# A minibinder against a Hyphomicrobiales toxin

Let us begin with a tryptophan. Its broad indole ring sat on a helical face of our target, a toxin from Hyphomicrobiales, among hydrophobic and charged neighbors.

The target sequence: MRVRLSAAARRDLSGIWTYSAKRWNEAQADRYVRLFAESFDGLARGSLKGRSADDIRTGYFKLAVGSHLVFYRMGTAGVIEVVRILHKRMDIDRHL

The starting minibinder, 82 residues long: MKLIFSGEVPISKLKKLKIFERIFRRPIKGEDSDFDAYIKYEKIPGSNRLRIYIYVKNKKSIEALSKVRKFLRFLYAIFLKD

Predicted starting complex, target first:
Amino acid sequence: MRVRLSAAARRDLSGIWTYSAKRWNEAQADRYVRLFAESFDGLARGSLKGRSADDIRTGYFKLAVGSHLVFYRMGTAGVIEVVRILHKRMDIDRHL
Amino acid sequence: MKLIFSGEVPISKLKKLKIFERIFRRPIKGEDSDFDAYIKYEKIPGSNRLRIYIYVKNKKSIEALSKVRKFLRFLYAIFLKD
């Protein structure tokens, strides 16, 4: 399977890097972004699987990565579509 | 020498290109730190865009190269893609 990031998810990750670099430092921000890359590879290979997020949006899954939730859905042709990446403390309904 | 990645960078993203390079070159736990690679830059005629090329000097297994390519595409998508 393949993983594709939506434009919104790409912006979410760029913002996560920026926030993390300010909050801690650039080295920690770099390492944090790498966690997402490893998680997406795990989804693509089937070694990771998110939990259902149907209670928020039908057909969605959520995967915890660090302090964030990766929201994704199964697209056509076996493509995993990452829709948003939101902090666990955000109002998910408002931002998804 | 083997070309493993190429992509476009708009000039508006030059700061993020430096972040991309740093993350790509920084060793992480479990990665091959002896990865011998370099980046070439080329102006795209008639535009404010650059093309980047990443070459590998060492011969790596097909699996190792595939992992590096996936990581580069990921970094490109979040920092450099329009």

Every structure and effect here was predicted, and nothing rests on a binding measurement. Two binder helices faced the toxin, and each variant was made from the best design so far, which I will call the template.

## The acidic patch and the leucine

We start in the binder's first helix, with R to N at position 22. The arginine had formed salt bridges with target E26 and D30. The result was a predicted loss, and the variant could not be placed reliably on the toxin. Short, neutral asparagine probably could not replace those charge pairs.

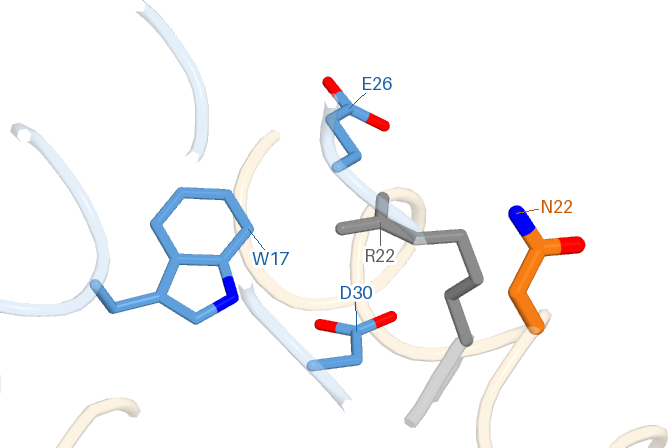
R to N at position 22 near target W17, E26 and D30, with the old side chain gray, the new one orange and target residues blue. Only one of the repeated predictions is pictured each time, with dashes for its possible hydrogen bonds; some don't hold up in repeat predictions, and the text doesn't count them.

In the second helix came I to Q at position 78, where isoleucine had rested against target L13. The calculation disfavored it and gave no dependable binding arrangement. A polar amide was presumably a poor partner for leucine.

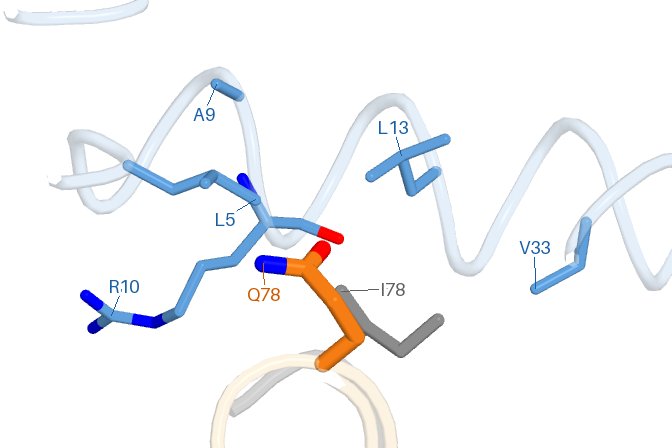
I to Q at position 78, laid onto the earlier pose, with target R10, L13 and V33.

The next variant paired Y to K at position 41, on a strand without lasting target contact, with I to V at position 78, beside target L13. This was a large predicted gain, and both mutations entered the template. Valine touched target L13 and S14, while binder F79 picked up target V33 and binder K81 leaned on target R10. The new lysine made no steady contact. A smaller hydrophobic side chain may have let the helix settle better, although neither mutation was tried alone.

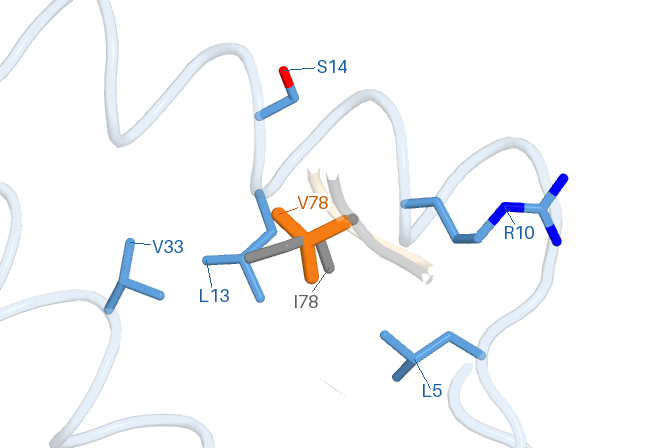
I to V at position 78, with target R10, L13, S14 and V33.

## Around target D30 and R34

Now consider I to T at position 23 with F to Y at position 71. The isoleucine had lain against target D30, and the phenylalanine against target R34 and A37. The score was essentially unchanged, so the template stayed. Threonine hydrogen-bonded to D30, but tyrosine only grazed R34, and binder R22 lost its bridge to D30. Gains and losses may have cancelled.

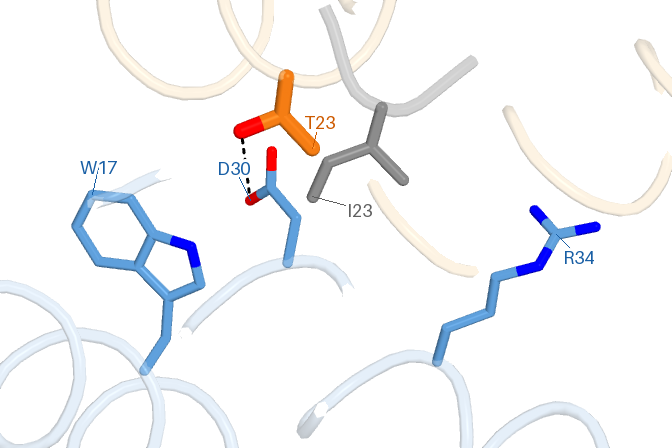
I to T at position 23, with target W17, D30 and R34.

Another pair was F to Y at position 24 and F to W at position 71. The first ring had only brushed target R34, while the second covered R34 and A37. By the model, this variant was less likely to bind. Tryptophan kept both contacts and tyrosine made no lasting one, but binder I23 lost its backbone hydrogen bond to R34, and binder F79 left target V33. The added bulk perhaps shifted the helices.

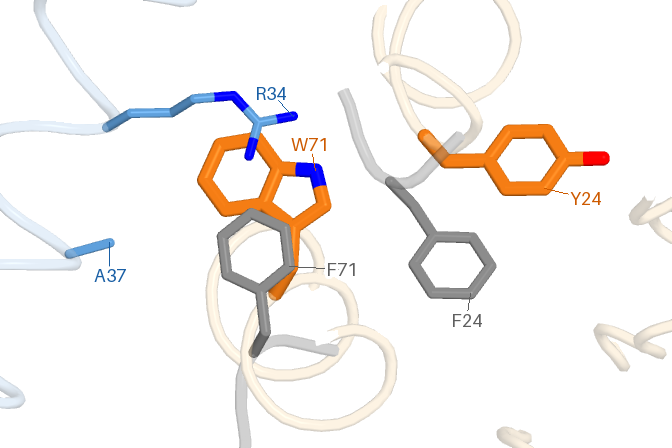
F to W at position 71 and F to Y at position 24, with target R34 and A37.

Then came F to H at position 24, at the fringe of target R34, with R to E at position 26. Binder R26 had bridged to target D30, lain near target R31 and made a backbone hydrogen bond with R34. The pair was expected to hurt badly. Histidine found no steady partner, and glutamate scarcely reached R31. Putting a negative charge near D30 was a plausible cause, though the histidine may have contributed.

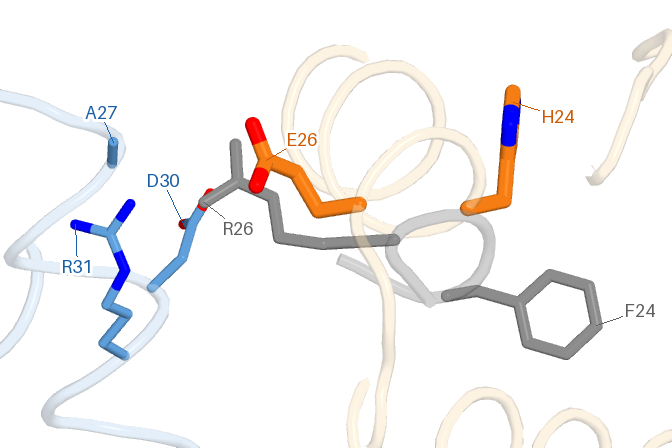
R to E at position 26 and F to H at position 24, with target A27, D30 and R31.

What about N to G at position 48, in a binder loop with no stable target contact? It proved far inferior by the score. Glycine made no steady contact either, yet the first helix lost contacts with target S14, W17 and D30. Nothing local explained this, though extra loop flexibility was one possibility.

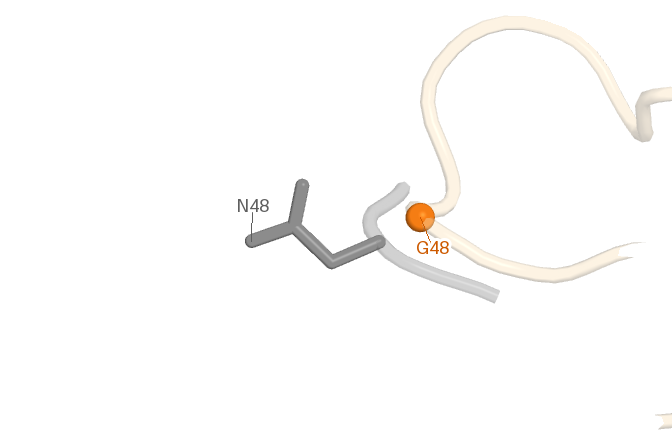
N to G at position 48, with no target residue near enough to draw.

The following variant combined P to F at position 27 with S to N at position 66. Neither original residue had consistently touched the toxin. The calculation favored the pair, and both were carried forward. Phenylalanine lay against target R34, while asparagine stayed out of contact. An aromatic face suits arginine's flat charged group, and removing proline can ease a helix, but the two mutations' shares remained unresolved.

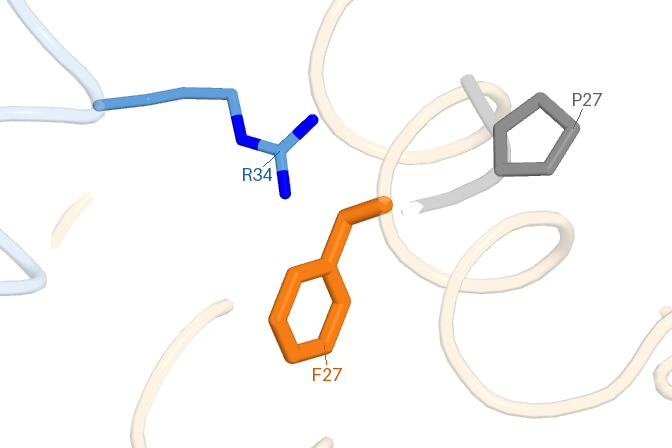
P to F at position 27 beside target R34, with the old binder laid onto the new pose.

## Between target W17 and R34

Take next R to Y at position 22 with F to Y at position 79. The arginine had paired with target E26 and D30, and the phenylalanine had touched target W17 and V33. A large predicted loss followed. Binder Y22 had no lasting partner, and binder Y79 lay against target S14 instead. Giving up salt bridges and hydrophobic packing together was probably costly.

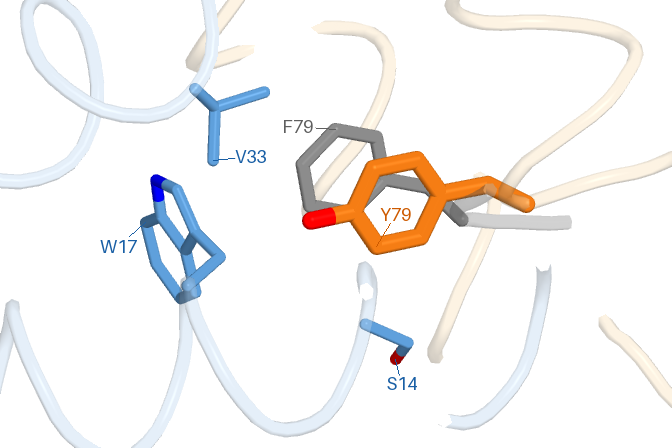
F to Y at position 79, with target S14, W17 and V33.

R to Y at position 26 came with D to E at position 82. The old residues had made, respectively, a salt bridge to target D30 and a backbone hydrogen bond to target R10. The prediction hardly moved, and neither was kept. Tyrosine settled against target R34 as binder F27 lost that contact, and glutamate only skimmed R10. One ring seemed to have replaced another, though the contacts did not explain why losing the bridge cost so little.

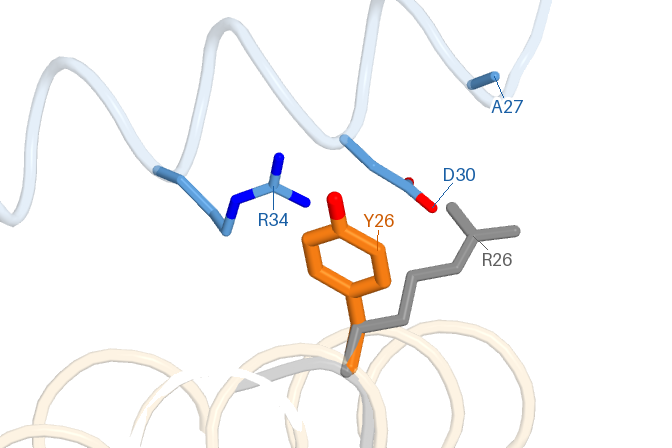
R to Y at position 26, with target A27, D30 and R34.

Next was I to F at position 23, where isoleucine had touched target D30 and R34. This mutation was expected to help, and it joined the template. The ring kept both neighbors and also reached target W17 and V33. Salt bridges formed from binder R26 to target E26 and from binder E31 to target R34, although binder R22 let go of D30 and binder F71 left target A37. Phenylalanine likely filled hydrophobic space beyond the reach of isoleucine or threonine.

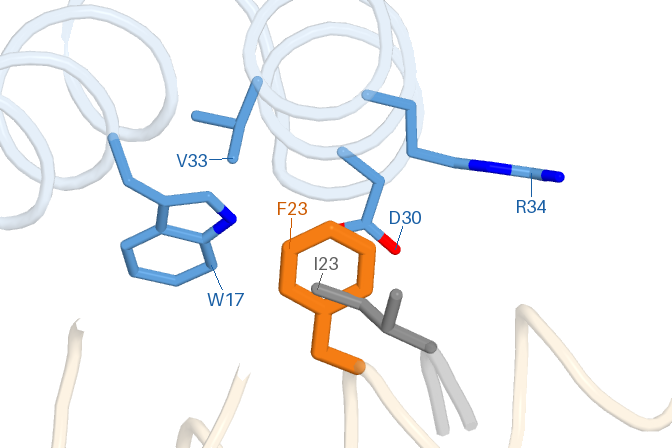
I to F at position 23, with target W17, D30, V33 and R34.

## The flanks of the site

R to N at position 22 returned, now with V to S at position 78. Arginine had been bridging to target E26, and valine had nestled against target L13 and S14. The model judged this variant much less likely to bind and could not position it with confidence. It had presumably lost both a charge pair and a hydrophobic contact, echoing the earlier asparagine and glutamine variants.

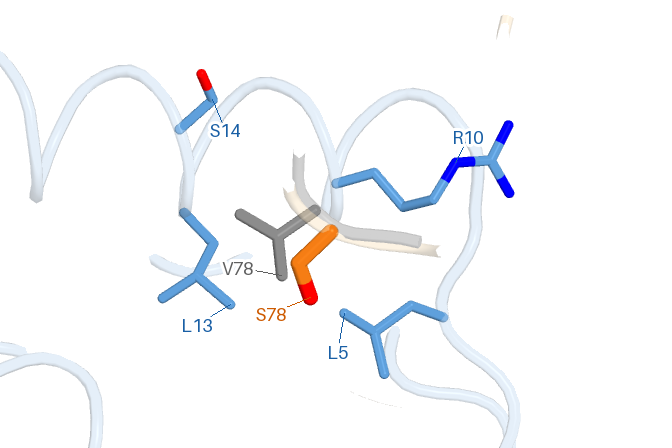
V to S at position 78, with target L5, R10, L13 and S14.

F to Y at position 27 added a hydroxyl to a ring lying on target R34. The calculation was indifferent, and the template kept phenylalanine. Tyrosine made the same contact, suggesting that the ring mattered and the hydroxyl added little.

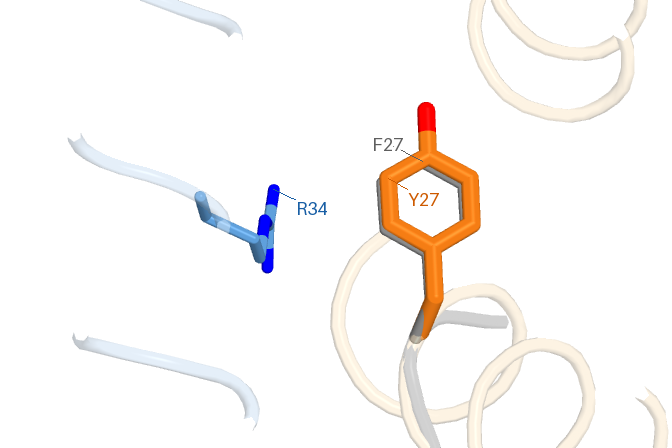
F to Y at position 27, with target R34.

Now take I to R at position 19 with F to E at position 79. Both old side chains had pressed against target W17, and the phenylalanine also met target S14. This pair was strongly disfavored by the calculation. No trustworthy arrangement emerged, perhaps because two charged groups had replaced much of the indole's hydrophobic cover.

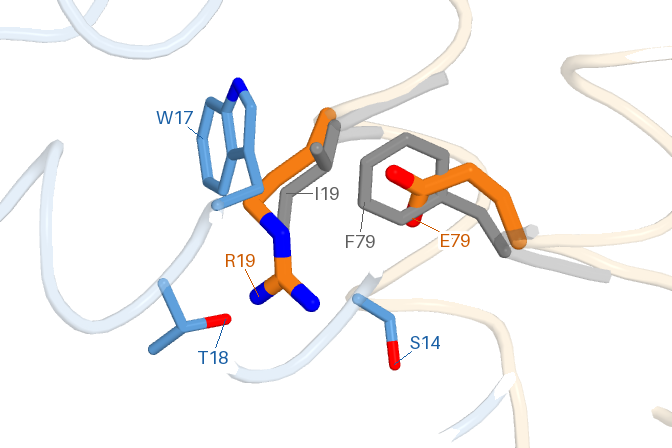
F to E at position 79 and I to R at position 19, laid onto the earlier pose, with target S14, W17 and T18.

F to R at position 71 replaced another ring resting on target R34. The predicted loss was large. The new arginine sat close to R34, so favorable packing had probably given way to repulsion between positive charges.

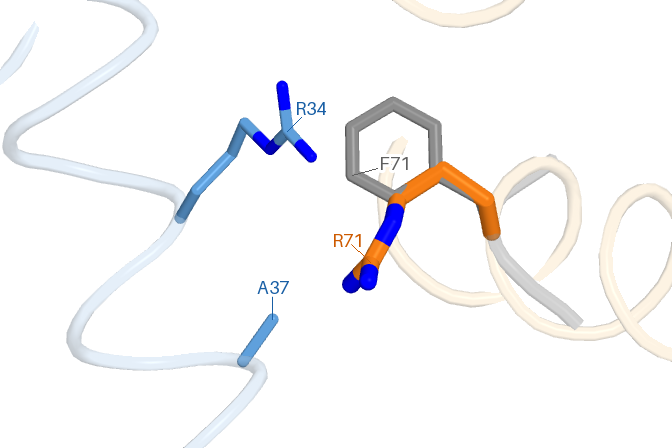
F to R at position 71, with target R34 and A37.

F to D at position 71 was tried with R to Q at position 22, replacing the ring on target R34 and the bridge to target E26. By the score, the variant was greatly inferior. Aspartate made no steady contact, and glutamine hardly reached E26. Despite its complementary charge, aspartate may have been too short to engage R34, though either mutation could have driven the loss.

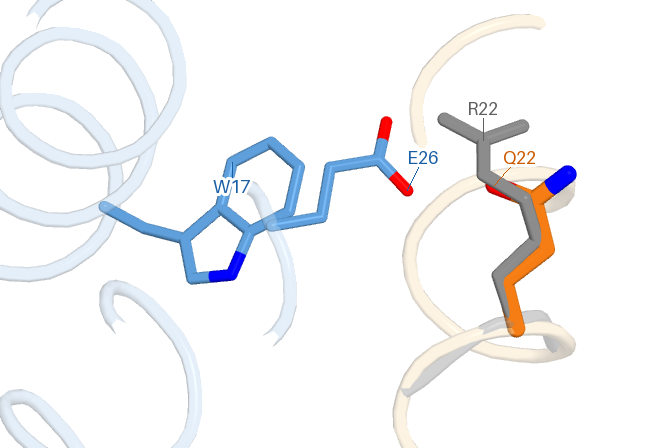
R to Q at position 22, with target W17 and E26.

## The whole interface

The best design overall: MKLIFSGEVPISKLKKLKIFERFFRRFIKGEDSDFDAYIKKEKIPGSNRLRIYIYVKNKKSIEALNKVRKFLRFLYAVFLKD

It carried I to F at position 23, P to F at position 27, Y to K at position 41, S to N at position 66 and I to V at position 78. It was far superior to the start by the score, and its interface was modelled with confidence.

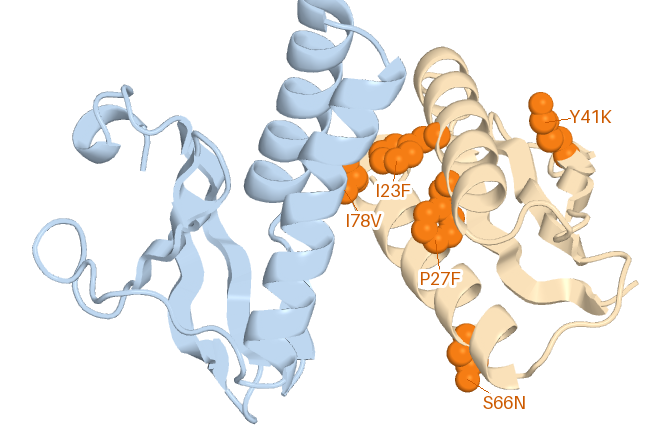
The final complex, with the target pale blue, the binder pale orange and side chains that differ from the start as orange spheres.

So what did this toxin want from a binder? The predictions favored hydrophobic cover for target W17, supplied by binder I19, F23 and F79, and a small hydrophobic residue at position 78 against target L13. Binder F74, never mutated, lay across target L13, V33, A37 and F40. Around target R34, they favored aromatic rings at binder positions 23, 27 and 71, with tyrosine about as good as phenylalanine at 27.

They also favored keeping binder R22 opposite target E26. Binder R26, E31 and K70 supplied further salt bridges, although position 26 tolerated tyrosine in one pair. The variants to avoid, by the model, carried polar residues at 78, charges at 71 or at 19 and 79 together, an acid at 26 or neutral replacements at 22, with several of those lessons drawn from paired mutations. Glycine at 48 was disfavored too, a reminder that a loop away from the target could still matter to predicted binding.